Building a minibinder against a PAAR domain-containing protein, one design at a time

The target is a PAAR domain-containing protein, and the binder is a 94-residue minibinder.

Target sequence: MIHTDEPIMARLGDITDHGGKIVEATPDLTDEGISIALDGHLVACPRCGGKYPIIASGRRRHNGKRIAYIGDITTCGATLVRA

Starting design: QSLEELLRKIENGEKDFEVLEQAILALKEADIDDYYRGIARLYVRLMRLKEANLSPEERERELEEIIRELKALIKAVIAAIAAEAAAKKKKKQQ

The predicted pose of the binder on its target:
Amino acid sequence: MIHTDEPIMARLGDITDHGGKIVEATPDLTDEGISIALDGHLVACPRCGGKYPIIASGRRRHNGKRIAYIGDITTCGATLVRA
Amino acid sequence: QSLEELLRKIENGEKDFEVLEQAILALKEADIDDYYRGIARLYVRLMRLKEANLSPEERERELEEIIRELKALIKAVIAAIAAEAAAKKKKKQQ
């Protein structure tokens, strides 16, 4: 784990520990030019056979939705990790 | 269905997976910052139990733990909603 207290925002194309990938993110909020994922945004999961929304746990919000962070989970139980 | 109704069903022994899932989703809809992580973790535990290849004894033990935590979380969220409403009332009366 990186030596910092700052959470790492999840982004379009980040992966999961199920081998899935974040496929939905907001175009109007970016981190280093990559769109940020929010609560409810979809993750394609080949292990579970579908697309599953992120359950974003952070307190920060964008347009009323919580910002997703690395370490957050999806409804299929996958954990978001940095690609 | 209200959180109070769902709590009563679960306290009366309801163990149907759909009812438990409905209760967790109702907690998520309440969107209380302090409890959101607990709600997410509990949802994942329930979904993992659905997919798990566990013995009947292990499945029942995990289900009992999920139900215990779910009831505690519903009660906490109901109390948090009530406290929030009371705080708003006090603010307006000043």
């Amino acid at each position: 784990m990186i030596h910092t207290d700052e959470p790492i925002m999840a982004r379009l194309g980040d992966i999961t520990d199920h081998g899935g990938k974040i496929v939905e993110a907001t175009p109007d909020l970016t981190d280093e030019g990559i769109s940020i994922a929010l609560d409810g945004h979809l993750v394609a999961c080949p292990r579970c056979g579908g697309k599953y929304p992120i359950i974003a746990s952070g307190r920060r919000r964008h347009n009323g939705k919580r910002i997703a962070y690395i370490g957050d989970i999806t409804t299929c139980g996958a954990t978001l990790v940095r690609a | 269905q209200s959180l109070e109704e769902l709590l009563r069903k679960i306290e009366n022994g309801e163990k149907d997976f759909e009812v438990l899932e409905q209760a967790i989703l109702a907690l998520k809809e309440a969107d209380i910052d302090d409890y959101y992580r607990g709600i997410a973790r509990l949802y994942v535990r329930l979904m993992r139990l659905k997919e798990a290849n566990l013995s009947p004894e292990e499945r029942e033990r995990e289900l009992e733990e999920i139900i215990r935590e779910l009831k505690a979380l519903i009660k906490a969220v109901i109390a948090a909603i009530a406290a929030e409403a009371a705080a708003k009332k006090k603010k307006k009366q000043q």

Everything below, structures and outcomes alike, comes from computational prediction; no binding has been measured in an assay.

1. Is D31E + Y36D + A40V likely to make the binder stickier toward the target? D31 sits in the loop between helices 2 and 3 of the binder, while Y36 and A40 lie on helix 3. The starting design is not placed on the target with any confidence, so what these residues touch can't be said. Result: No, likely less sticky. The new version has no trustworthy placement either. Y36D swaps a large aromatic ring for a small charged group, the most drastic of the three changes, but nothing here separates its effect from the others. The starting design remains the current lead.

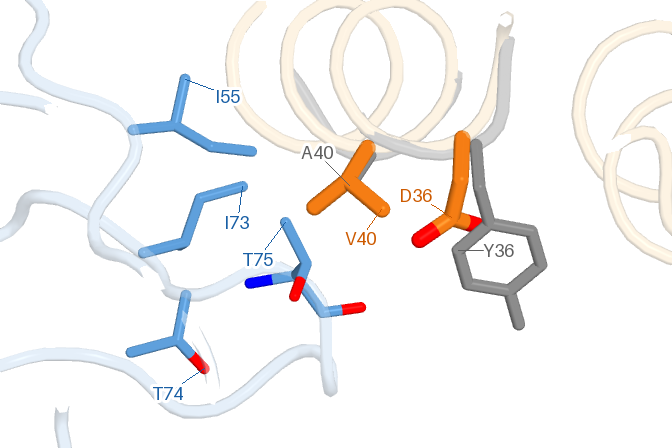
Y36D and A40V in close-up, old side chains gray and new ones orange, with the target's I55, I73, T74 and T75 in blue. These views use one predicted model apiece and draw its polar contacts as dashes; the text follows the consensus of the predictions, so the two can differ.

2. Explain whether the E57G variant gains or loses affinity for the target compared with the current lead. E57 is on helix 4, and its surroundings in the lead are not reliably modelled. Result: Neither; predicted affinity is conserved. Glycine removes a charged side chain and usually loosens a helix, yet the prediction barely registers it. With no dependable contacts before or after, the reason stays open. The lead doesn't change.

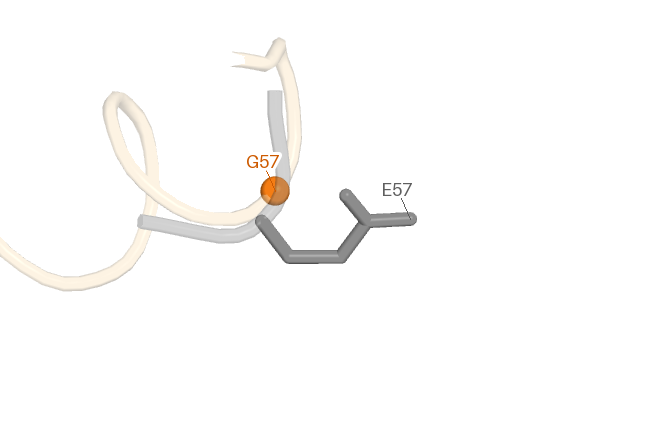
E57G in close-up, with no target residue near enough to be drawn.

3. Is the K28H variant predicted to strengthen or weaken binding to the target? K28 is near the end of helix 2, and the lead gives no reliable partner for it. Result: Neither; predicted binding stays about the same. Histidine is shorter than lysine, carries a ring and is less often charged. The model still can't settle on a placement, so no contact explains the tie. K28 stays in the lead.

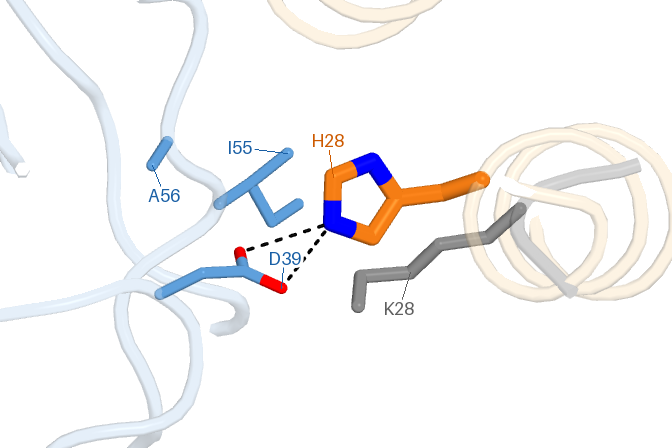
K28H in close-up, with the target's D39, I55 and A56.

4. Assume K28Y were introduced. Is binding to the target predicted to drop? This is the same helix 2 lysine, still without a known partner. Result: Yes, predicted to drop. Tyrosine also brings a ring, but a bulkier one with no positive charge. Size may be the problem, since the smaller histidine was tolerated, though the uncertain placement can't confirm it. The lead keeps its lysine.

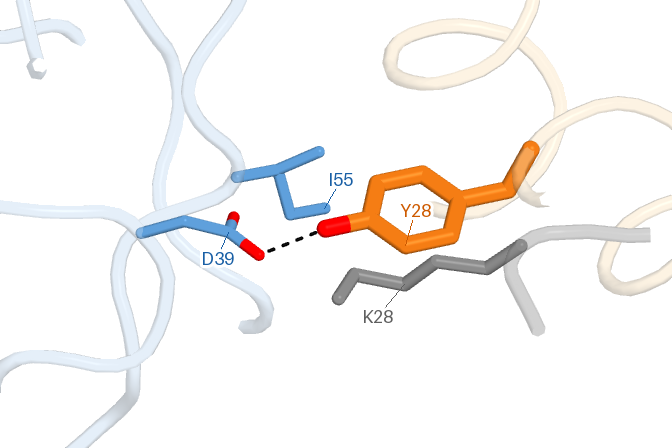
K28Y in close-up, with the target's D39 and I55.

5. Is D33E + R37N + R41L likely to make the binder stickier toward the target? D33 is in the loop before helix 3; R37 and R41 are on that helix. None has an established contact in the lead. Result: No, likely less sticky. D33E keeps its negative charge on a longer side chain, while the other two substitutions each remove a positive charge. Any of them could be responsible, and the model gives no confident contacts to choose by. All three are dropped.

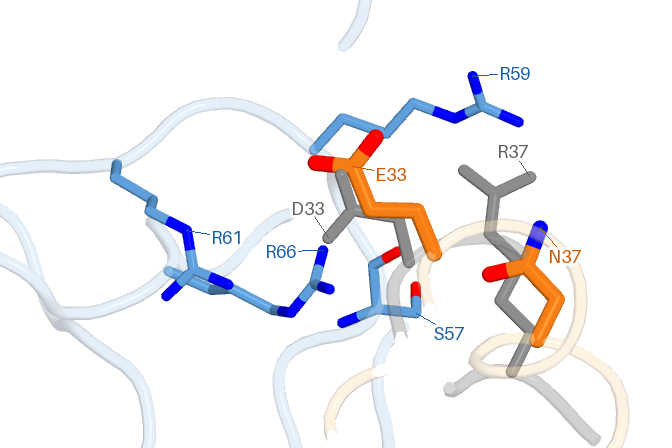
D33E and R37N in close-up, with the target's S57, R59, R61 and R66.

6. Explain whether the Y36W + Y43R + V44E variant gains or loses affinity for the target compared with the current lead. All three positions are on helix 3, and their contacts in the lead are unknown. Result: It loses affinity, by prediction. Y36W enlarges an aromatic side chain, Y43R replaces an aromatic one with a positive charge, and V44E puts a negative charge where a greasy residue was. The loss belongs to the set, because no placement is firm enough to divide it up. The lead stands.

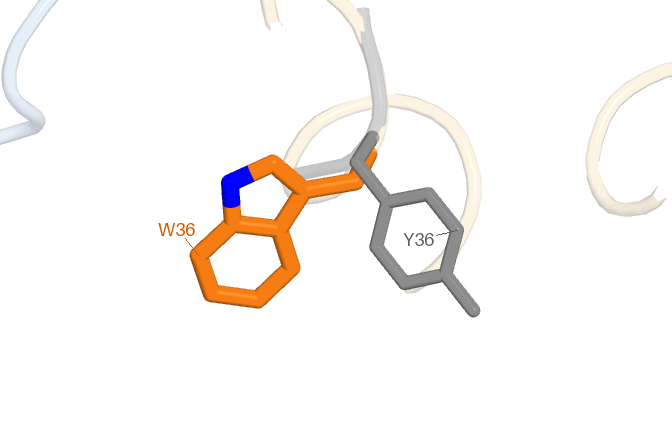
Y36W in close-up, the old binder laid over the new one, with no target residue near enough to be drawn.

7. Is the A52S variant predicted to strengthen or weaken binding to the target? A52 lies in the loop after helix 3, with no known contact. Result: Neither; predicted binding stays about the same. Serine is only slightly larger than alanine and adds a polar group, so a small effect is unsurprising. The placement remains uncertain, and A52 is kept.

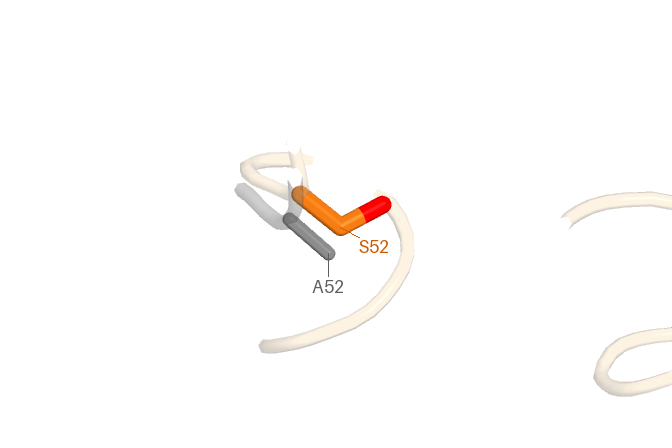
A52S in close-up, with no target residue near enough to be drawn.

8. Assume D33G were introduced. Is binding to the target predicted to drop? D33, in the loop before helix 3, is now changed alone, and its partner in the lead is still unresolved. Result: Yes, predicted to drop. Glycine gives up the negative charge and makes the loop more flexible; either could matter, though no reliable contact shows which. D33 stays.

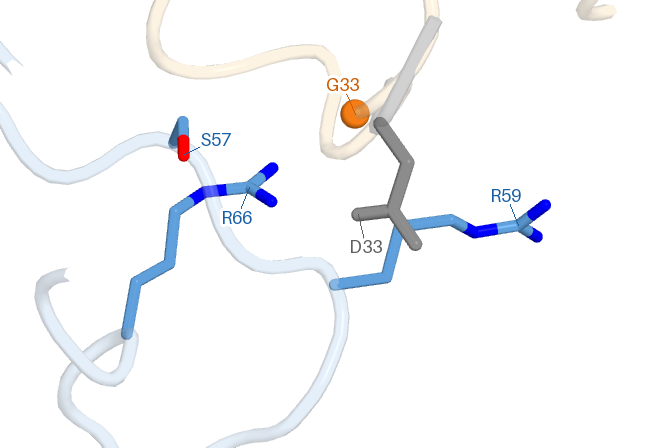
D33G in close-up, the old binder laid over the new one, with the target's S57, R59 and R66.

9. Is V44M likely to make the binder stickier toward the target? V44 is on helix 3, with contacts that can't yet be stated. Result: No, likely unchanged. Methionine is longer than valine but equally greasy, so the character of the position is much the same. The model still finds no firm placement. The lead remains the starting design.

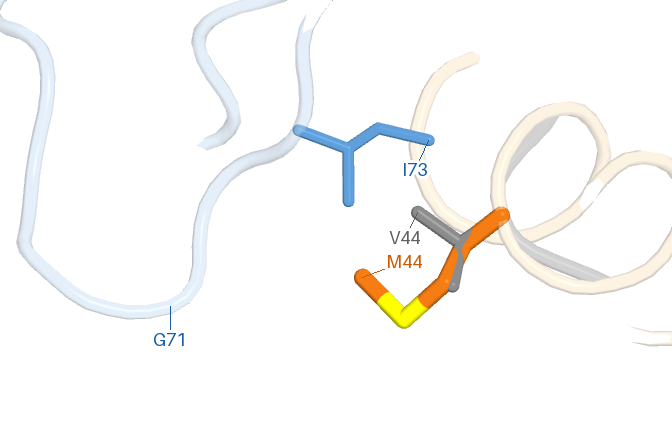
V44M in close-up, the old binder laid over the new one, with the target's G71 and I73.

10. Explain whether the E21A + K28H + I74L variant gains or loses affinity for the target compared with the current lead. E21 and K28 are on helix 2 and I74 is on helix 4; none has a known contact. Result: It gains affinity, by a wide predicted margin. The binder now has a confident placement, in which H28 hydrogen-bonds to the target's D39 and also rests against I55. A21 and L74 make no steady contact with the target. K28H alone left the prediction level, so histidine by itself doesn't account for the gain; E21A and I74L were never tested separately. All three substitutions are carried forward.

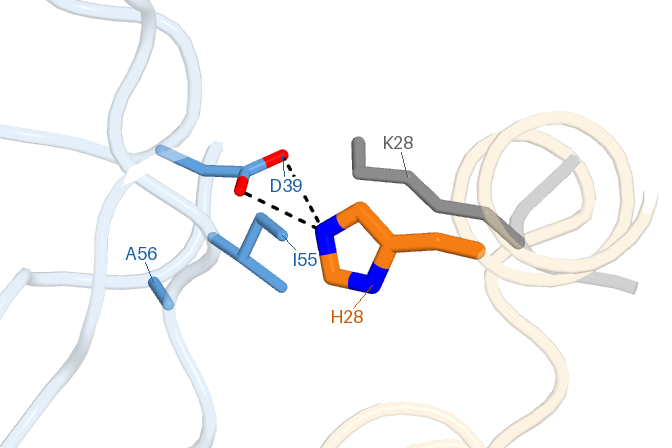
K28H, from the triple substitution, in close-up with the target's D39, I55 and A56.

11. Is the D33Y variant predicted to strengthen or weaken binding to the target? With the lead now placed, D33 can be seen forming salt bridges with the target's R61 and R66. Result: Predicted to weaken it, severely. Y33 leans on the target's R59 instead, and the whole binder shifts. H28 picks up contacts with R66, including a backbone hydrogen bond, but Y36 loses G58, R59 and R66, and the binder's E29 ends up near the target's like-charged D39. The likely reason is the lost negative charge facing a cluster of arginines. D33 is retained.

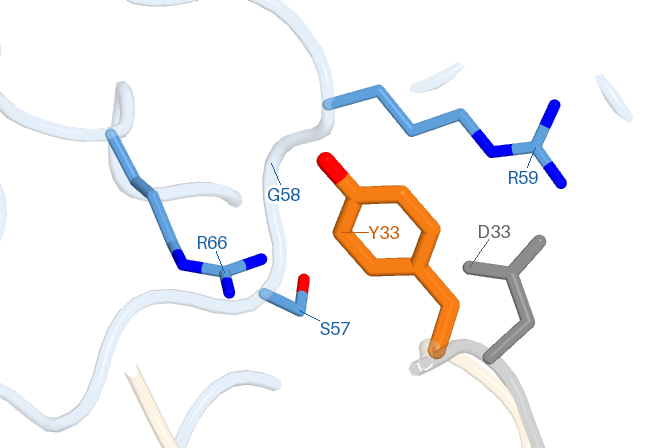
D33Y in close-up, the old binder laid over the new one, with the target's S57, G58, R59 and R66.

12. Assume V44R were introduced. Is binding to the target predicted to drop? On helix 3, V44 rests against the target's I73. Result: No, it's predicted to rise. R44 keeps the contact with I73 and adds a hydrogen bond to the backbone of G71. That probably explains the gain: arginine is long and can hydrogen-bond, whereas methionine, long but greasy, made no difference in the earlier lead. V44R joins the lead.

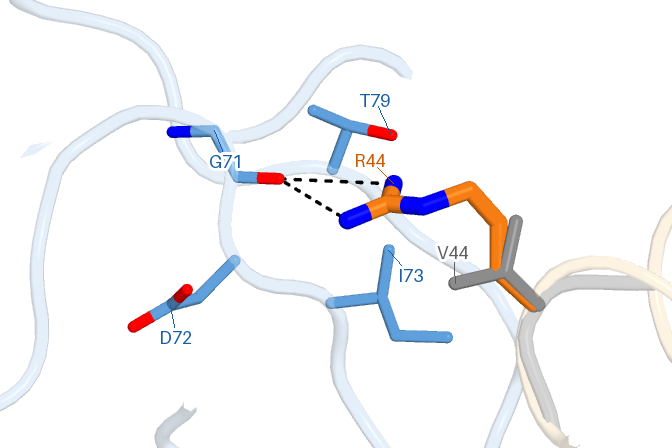
V44R in close-up, with the target's G71, D72, I73 and T79.

13. Is Y43Q likely to make the binder stickier toward the target? Y43, on helix 3, lies against the target's I55, I73 and T75, and its side chain hydrogen-bonds to the backbone of T75. Result: No, likely far less sticky. The confident placement disappears, so Q43 has no contacts to report. Glutamine can still hydrogen-bond but has no aromatic ring, which suggests that the ring's broad greasy surface matters here. Y43 stays.

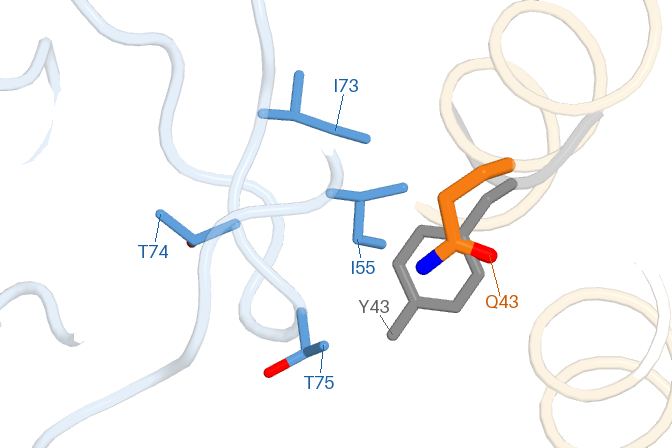
Y43Q in close-up, with the target's I55, I73, T74 and T75.

14. Explain whether the M47S variant gains or loses affinity for the target compared with the current lead. M47, further along helix 3, sits against the target's G77. Result: It loses affinity, by prediction. S47 makes only slight contact with I73 and G77. Serine is smaller and more polar than methionine, so it likely offers too little greasy surface. The lead keeps M47.

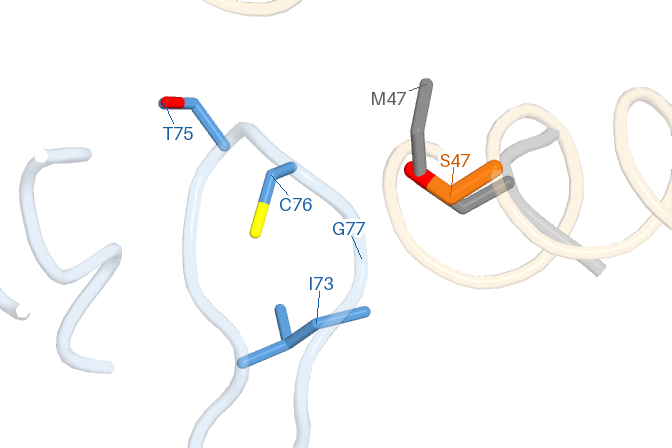
M47S in close-up, with the target's I73, T75, C76 and G77.

15. Is the Y36I variant predicted to strengthen or weaken binding to the target? Y36, at the start of helix 3, touches the target's S57, G58, R59 and R66. Result: Predicted to strengthen it, by a large margin. I36 itself touches less, keeping only S57 and R66. Nearby, however, D31 gains a backbone hydrogen bond to R66 and D33 now also rests against R59, while H28 loses its contact with D39. A smaller greasy side chain may let the neighboring loop sit better against the arginines. Y36I is carried forward.

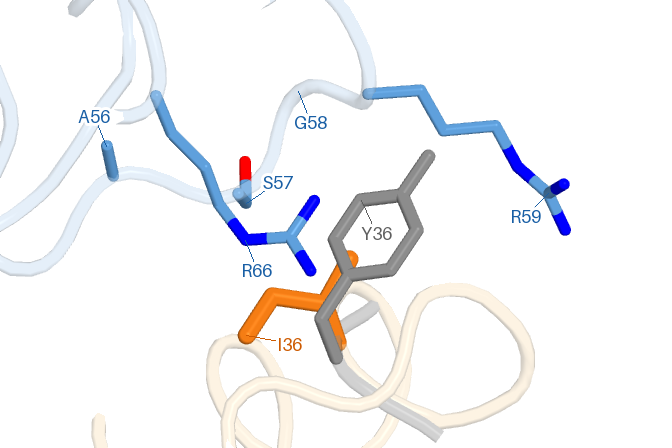
Y36I in close-up, with the target's A56, S57, G58, R59 and R66.

16. Assume M47L were introduced. Is binding to the target predicted to drop? M47 still rests against the target's G77. Result: No, predicted to stay level. L47 makes light contact with T75, C76 and G77, and the binder's R37 gains a contact with S57. Leucine is greasy like methionine, which may be why it is tolerated where serine was not. With nothing gained, M47 remains.

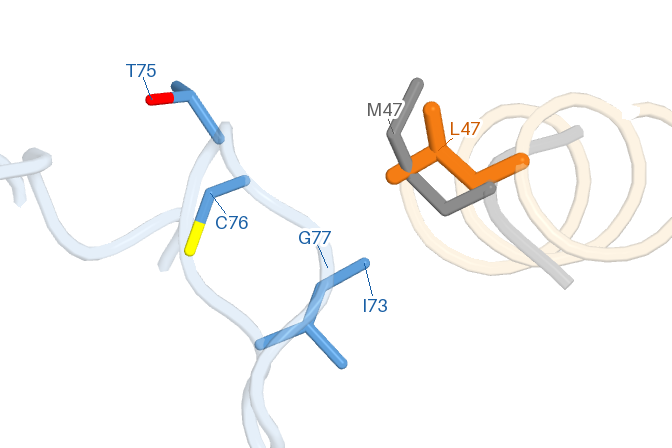
M47L in close-up, with the target's I73, T75, C76 and G77.

17. Is A40T likely to make the binder stickier toward the target? A40, on the middle of helix 3, only grazes the target's I55 and S57. Result: No, likely unchanged. T40 sits more firmly against the same two residues, but the extra contact brings no predicted benefit, and the contacts don't show why. The lead keeps A40.

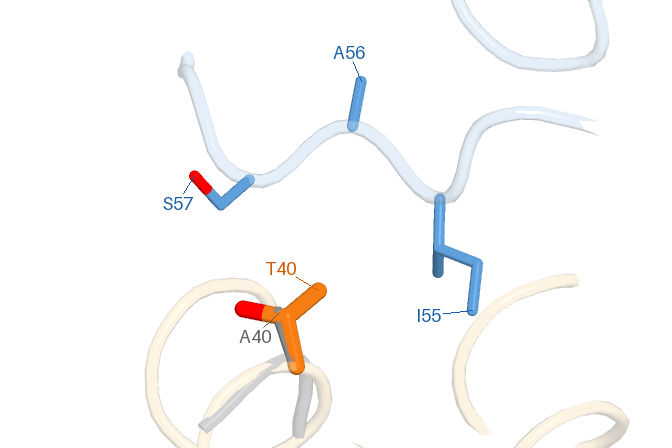
A40T in close-up, with the target's I55, A56 and S57.

The best design overall is therefore the one reached with Y36I. It carries E21A, K28H, Y36I, V44R and I74L, and is predicted to bind far better than the starting design, with a confidently modelled interface.

Final design: QSLEELLRKIENGEKDFEVLAQAILALHEADIDDYIRGIARLYRRLMRLKEANLSPEERERELEEIIRELKALLKAVIAAIAAEAAAKKKKKQQ

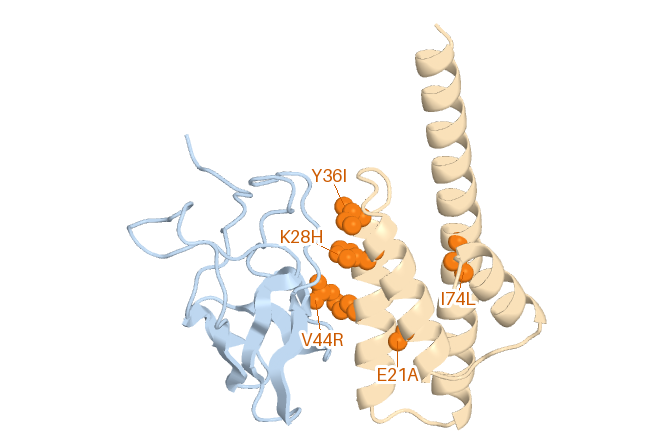
The whole final complex, target in pale blue and binder in pale orange, with the side chains that differ from the start shown as orange spheres.

What does this target want from a binder? The predictions favor negative charge in the loop between helices 2 and 3, facing the target's arginines. In the final model D31 and D33 both form salt bridges with R61 and R66, and D34 forms one with R59. Position 33 has the best support: glycine and tyrosine each lowered the prediction when tried alone. Glutamate there did poorly only alongside other changes, so it remains an open question. D31 was altered only within a group, and D34 never.

Helix 3 supplies most of the rest. Position 36 favors a compact greasy residue, isoleucine, over tyrosine; aspartate and tryptophan appeared only in losing combinations. Position 43 favors tyrosine, which covers I55, I73 and T75 and hydrogen-bonds to the T75 backbone. Position 44 favors a long side chain that can hydrogen-bond, and arginine there reaches the G71 backbone and T79. Position 47, against G77, needs something greasy: methionine and leucine score alike, while serine falls behind. Position 40 accepts alanine or threonine.

Helix 2 is less certain. L25 touches I55 and T75 but was never varied. H28 ends up resting on I55, and its benefit can't be separated from that of E21A and I74L.

The predictions advise against removing the negative charge at position 33, trading the ring at 43 for glutamine, or placing a small polar residue at 47. They also show that more contact at one residue is no guarantee: I36 touches less of the target than Y36 did, yet the design as a whole is predicted to bind much better.